# A minibinder against the helical face of Smc

The binder covers a surface formed by neighboring helices of the chromosome partition protein Smc, from a termite gut metagenome. Aromatic and aliphatic side chains make a hydrophobic patch there, bordered by charged residues. The target sequence may represent only one domain of the protein.

Target: MRRSENNIELINKRKTKLLTDLKKVRDRLGELNHDLRKPGSFSAREYEKLLDEYNALQIKSRNIEDSLYDEFRMYGRQIENQLKAIT

Starting binder, 75 residues: DIKELLEELFSIIEKIGDKELKEAAEEVRKDPNIVIALVKLLEAVHRKYRKRYPDDPLLREASDIIYEIMDKLMQ

The two are predicted to dock like this:
């Protein structure tokens, strides 16, 4: 029981961190996409830096999303197994 | 409550009007394992969101509601 409680707490803590990180990444991606669409607002070097950050954060957001899918699928499998154990 | 969140999610999917998302949302209505169906819907929402980013607040809201439903289910 104590060991199961610690695992659930760790899973929820990891999920909460992933969701917090994803929100931050998505908020920054919105700012970057807005800035990248402004004609003449930045130097060519500045646009290059913004684009590099945008591409890196797109990869980071996908990695966070994939981790969330894995957490949720494991939970869905656990529910299915619990239902089988009752029937 | 989860039922209210599901109806809000389905309403948002209808506003988006995307055929793939509507089909995935119908699977959520039908599937006895709602968690698995919600993950499939979430994956589809994120694929569309990445293509239309950043100017689609409905896709972002759909994603956020799915997370809220999953939070309540996991408690």

All structures here are modeled, and every effect on binding is a prediction drawn from them rather than a measurement. Each variant is compared with the parent sequence, the best design up to that point. Smc residues are marked "target", and all others belong to the binder.

## Polar positions on helices 3 and 4

R50I reduces predicted binding. R50, on helix 3, forms a salt bridge with target E65 and lies against target R62 despite their like charges. Isoleucine still touches target R62 but cannot form the bridge. Elsewhere, target R26 loses its hydrogen bond with H46 and pairs with D64. The arginine's salt bridge seems worth more than relief from repulsion, and R50 stays.

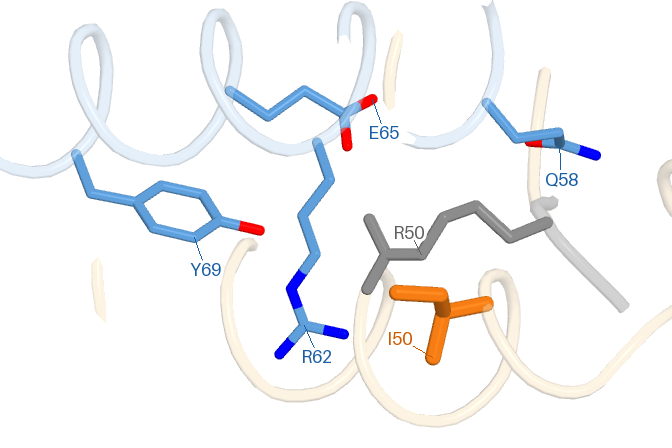
R50I beside target Q58, R62, E65 and Y69, with the old side chain in gray, the new one in orange and target residues in blue. Only one of the repeated predictions is pictured each time, with dashes for its possible hydrogen bonds; the discussion ignores those that don't recur across predictions.

E43Q with S63Q improves predicted binding. On helix 3, Q43 still rests on target Y69 but gives up the glutamate's salt bridge with target R73. On helix 4, Q63 keeps the serine's hydrogen bond to target R26 and is long enough to reach target E65. Salt bridges also appear between R50 and target D66 and between D64 and target R26. Neither substitution can be credited alone, and both enter the parent sequence.

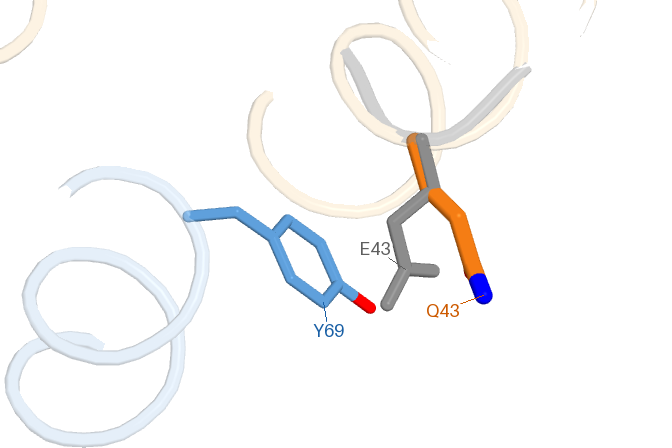
E43Q next to target Y69.

## The end of helix 4 and the preceding loop

L42Q with M74L is far inferior by the score. In the parent sequence, L42 on helix 3 lies against target Y69 and F72, while M74 on helix 4 nestles among target I11, N12, K15, F72 and Y75. The variant cannot be placed reliably on the target, so its contacts are unknown. An amide against aromatic rings, a branched replacement for flexible methionine, or both could be responsible.

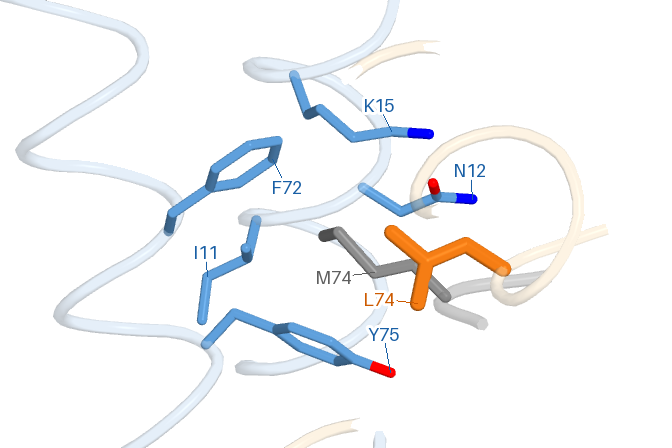
M74L among target I11, N12, K15, F72 and Y75.

M74P is predicted to weaken binding greatly. Again, no dependable arrangement of the complex emerges. Proline lacks methionine's reach and the backbone hydrogen bond donor that helices rely on, so it may both vacate the site and distort the end of helix 4.

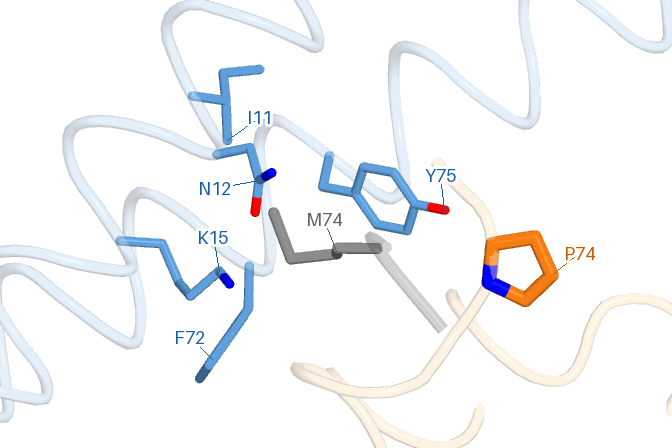
M74P with target I11, N12, K15, F72 and Y75.

Y53S outperforms the parent sequence in silico and is carried forward. This loop tyrosine touches target R26, L29 and G30 in the starting model, but has no persistent partner in the current parent sequence. The small, polar serine has none either, so direct contacts do not explain the gain.

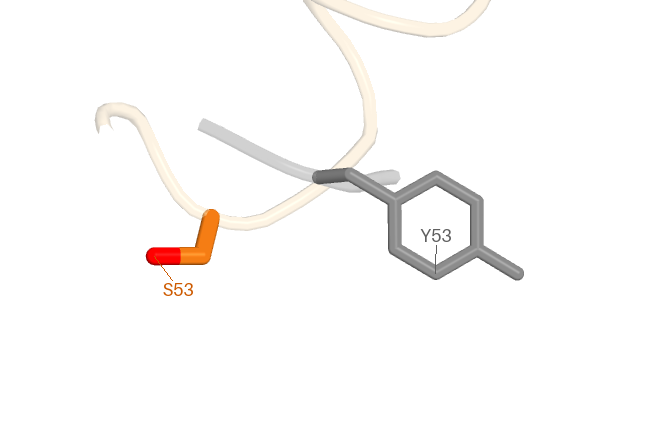
Y53S, with no target residue near enough to be drawn.

## The aromatic patch and its charged borders

V39I with D71N is predicted to destabilize the complex substantially. V39, on helix 3, touches target F72 and R73, whereas the larger isoleucine keeps only the phenylalanine. On helix 4, position 71 stays against target L19, but its salt bridge with target K15 becomes a hydrogen bond from a neutral amide. Poorer fit and lost charge pairing are both plausible causes, and the pair is dropped.

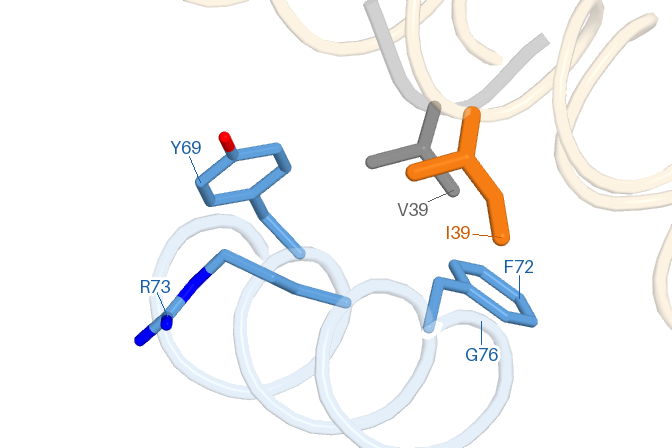
V39I near target Y69, F72, R73 and G76.

R50I, tried again in the current parent sequence, sharply reduces predicted binding. Here the arginine lies along target R62, hydrogen bonds to its backbone and forms a salt bridge with target D66. Isoleucine only grazes target R62. The larger penalty this time may reflect the different polar contacts that the arginine now makes.

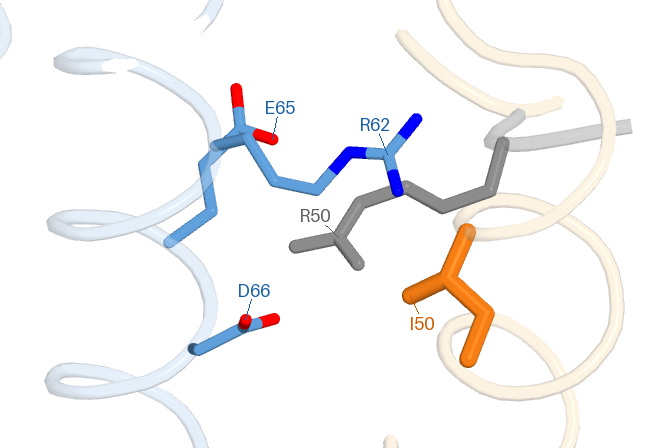
R50I beside target R62, E65 and D66.

V39Q with Q43E underperforms by a wide margin in silico. Q39 keeps the valine's contact with target R73 but loses target F72. The restored E43 still touches target Y69, without the hydrogen bond that Q43 makes to it in this parent sequence. A polar side chain may suit position 39 poorly, though the two effects cannot be separated.

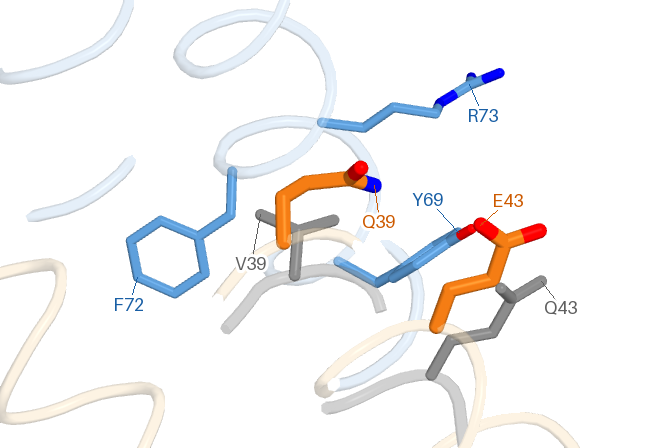
V39Q and Q43E with target Y69, F72 and R73.

D71K is predicted to weaken binding severely. The aspartate pairs with target K15 and touches target L19, while the lysine variant yields no trustworthy placement. Putting a positive charge opposite another is the likely problem, consistent with the result for the pair containing D71N, which also removes the acid.

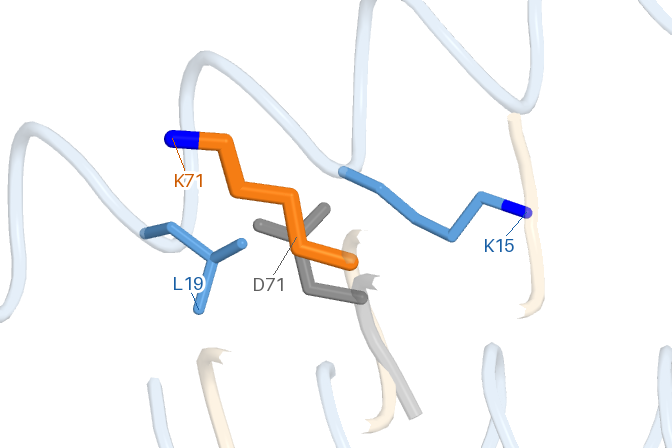
D71K next to target K15 and L19.

P54K is inferior by the score. The loop proline rests against target Q58, and lysine finds no lasting partner. The cost could come from the lost contact or from added positive charge near a basic stretch of the target. P54 is retained.

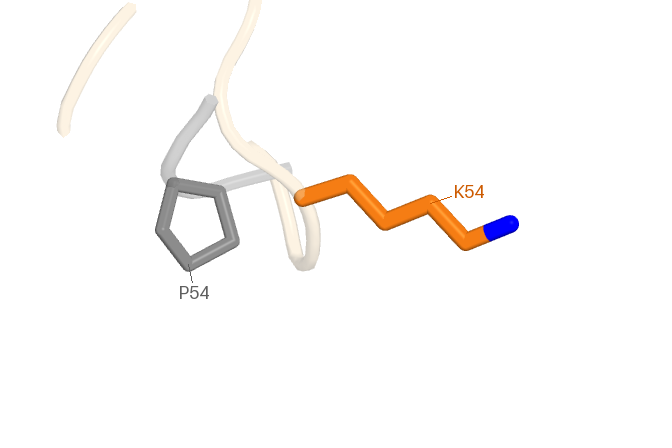
P54K, with no target residue close enough to show.

With M74W, predicted binding is greatly reduced. The model cannot settle on a position for this binder. The rigid indole is probably too bulky for the space methionine occupies between the target helices. Together with the leucine and proline variants, this suggests a need for a long, flexible, unbranched side chain.

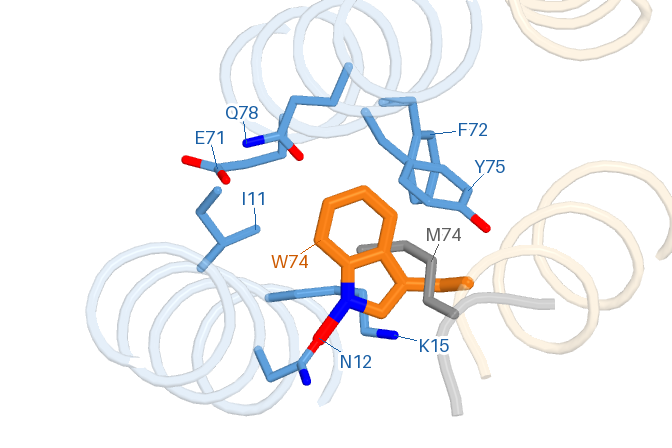
M74W among target I11, N12, K15, E71, F72, Y75 and Q78.

V35E with Y67E is predicted to destabilize the complex strongly. E35, on helix 3, touches target Y75 as the valine does. Y67, on helix 4, lies among target L19, L22, L68 and F72; glutamate loses target L22 but gains a salt bridge with target R26. H46 also separates from target D66. The new bridge apparently cannot repay the cost of placing charges on hydrophobic surface, although each substitution's share is unknown.

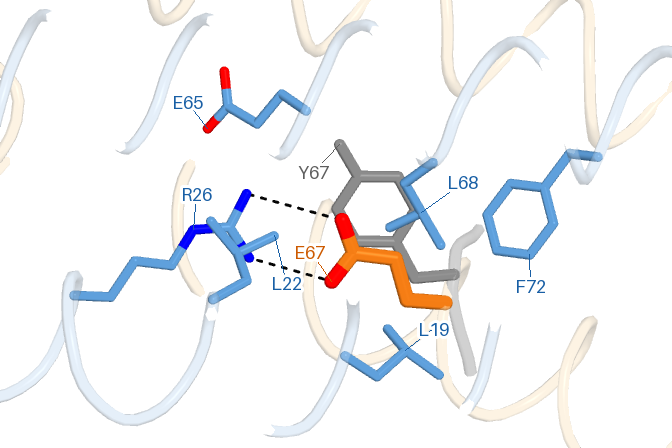
Y67E with target L19, L22, R26, E65, L68 and F72.

V39A is far inferior by the score. Alanine touches target Y69 instead of target F72 and R73. Further along helix 3, L42 loses target Y69 and H46 loses its hydrogen bond to target D66. Valine may set how this helix sits on the target, a reading that also fits the paired variants containing the larger isoleucine and glutamine.

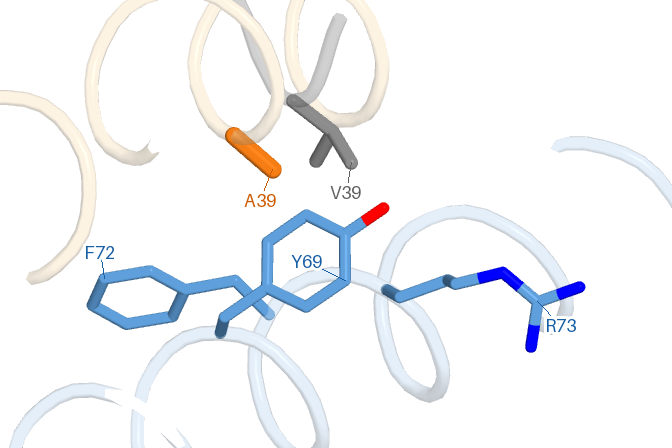
V39A near target Y69, F72 and R73.

R50Y reduces predicted binding. Tyrosine preserves the packing and backbone hydrogen bond at target R62, and it touches and hydrogen bonds to target D66, but the salt bridge is gone. Its penalty is milder than that of isoleucine in the same parent sequence, suggesting that hydrogen bonding partly replaces the charge. Arginine stays.

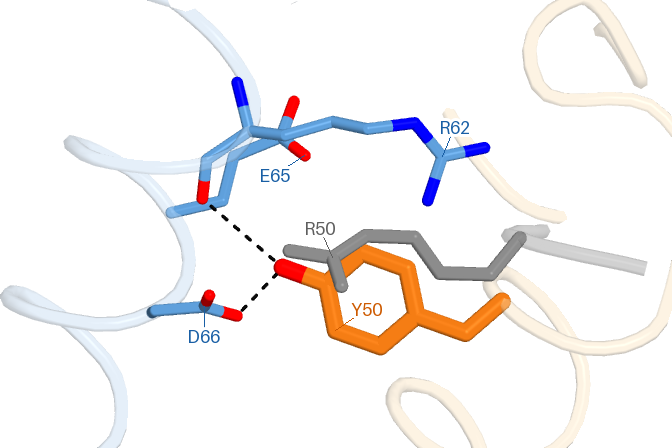
R50Y beside target R62, E65 and D66.

Y67F is predicted to strengthen binding and joins the parent sequence. Without its hydroxyl, the ring stays on target L68 and F72 but no longer touches target L19 and L22. Contacts along helix 3 change too: V35 gains target I79 and H46 gains target Y69, while I36 loses target G76, V39 loses target F72 and Q43 loses its hydrogen bond to target Y69. These exchanges do not clearly explain the gain, but a fully nonpolar ring may be easier to bury here.

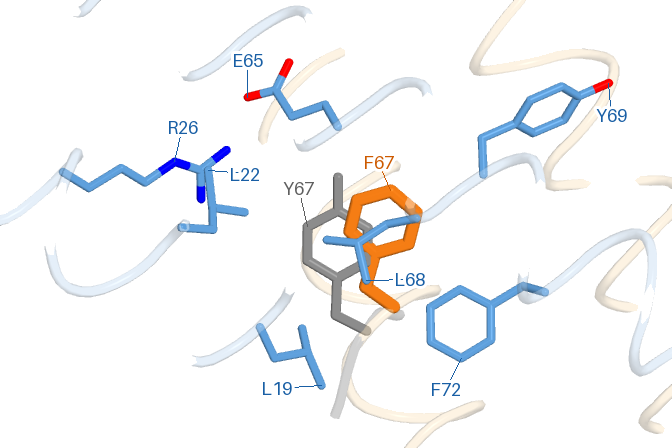
Y67F among target L19, L22, R26, E65, L68, Y69 and F72.

## The edges of the interface

I36V leaves predicted binding essentially unchanged. Both side chains touch target E80 from the start of helix 3, so the extra carbon of isoleucine appears to matter little. The parent sequence keeps I36.

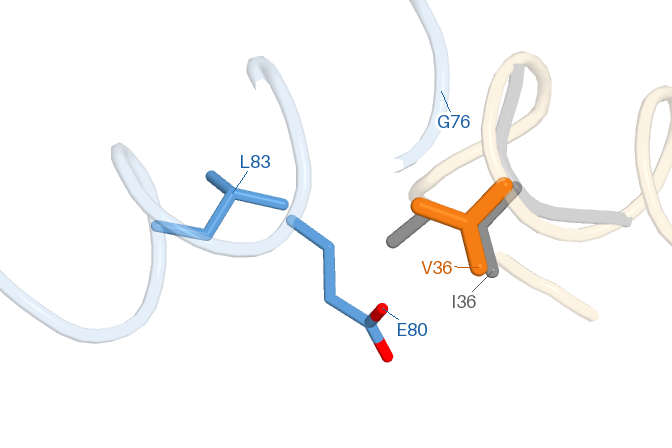
I36V near target G76, E80 and L83.

P54Q is about level with the parent sequence by the score and is not adopted. Neither proline nor glutamine holds a contact with the target in this background. Proline itself therefore seems dispensable, and the earlier lysine penalty may have depended on charge or on the contact with target Q58 present at that stage.

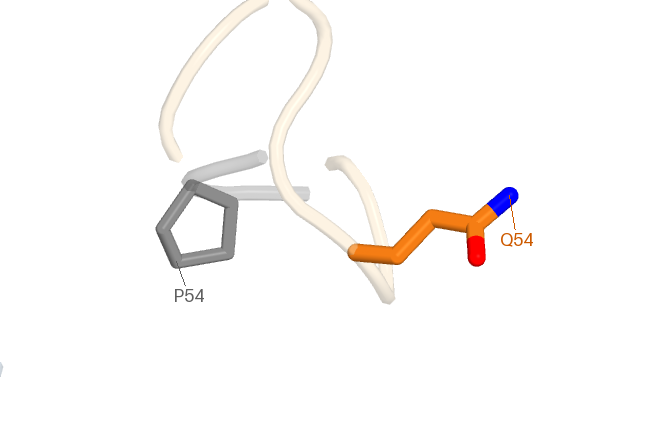
P54Q, with no target residue within drawing range.

## The whole interface

The best design carries E43Q, Y53S, S63Q and Y67F. It far outperforms the starting binder in silico, and its interface is modeled with confidence.

Final binder: DIKELLEELFSIIEKIGDKELKEAAEEVRKDPNIVIALVKLLQAVHRKYRKRSPDDPLLREAQDIIFEIMDKLMQ

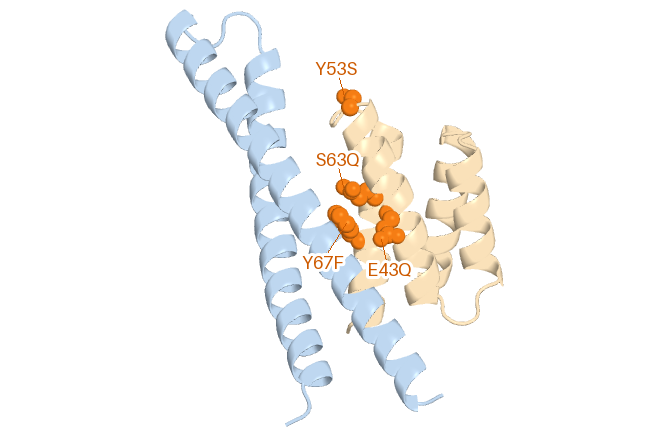
The final complex, with the target in pale blue, the binder in pale orange and side chains that differ from the start as orange spheres.

The predictions favor a closely fitted hydrophobic center, with V35, L42, F67, M70 and M74 covering the region around target Y69, F72 and Y75. Phenylalanine is preferred at 67, flexible methionine at 74, and valine at 39 beside target R73. Around this center they favor complementary charges: R50 opposite target D66 and D71 opposite target K15. D64 pairs with target R26 and H46 hydrogen bonds to target D66, though neither position is varied. Glutamines at 43 and 63 are favored as a pair, as is serine at loop position 53, while 36 tolerates valine and 54 tolerates glutamine.

The models argue against resizing the side chains at 39 and 74, removing the charge at 50, and placing lysine at 54 or 71. On the less direct evidence of paired substitutions, they also disfavor neutralizing D71 and putting polar or charged groups on the hydrophobic patch.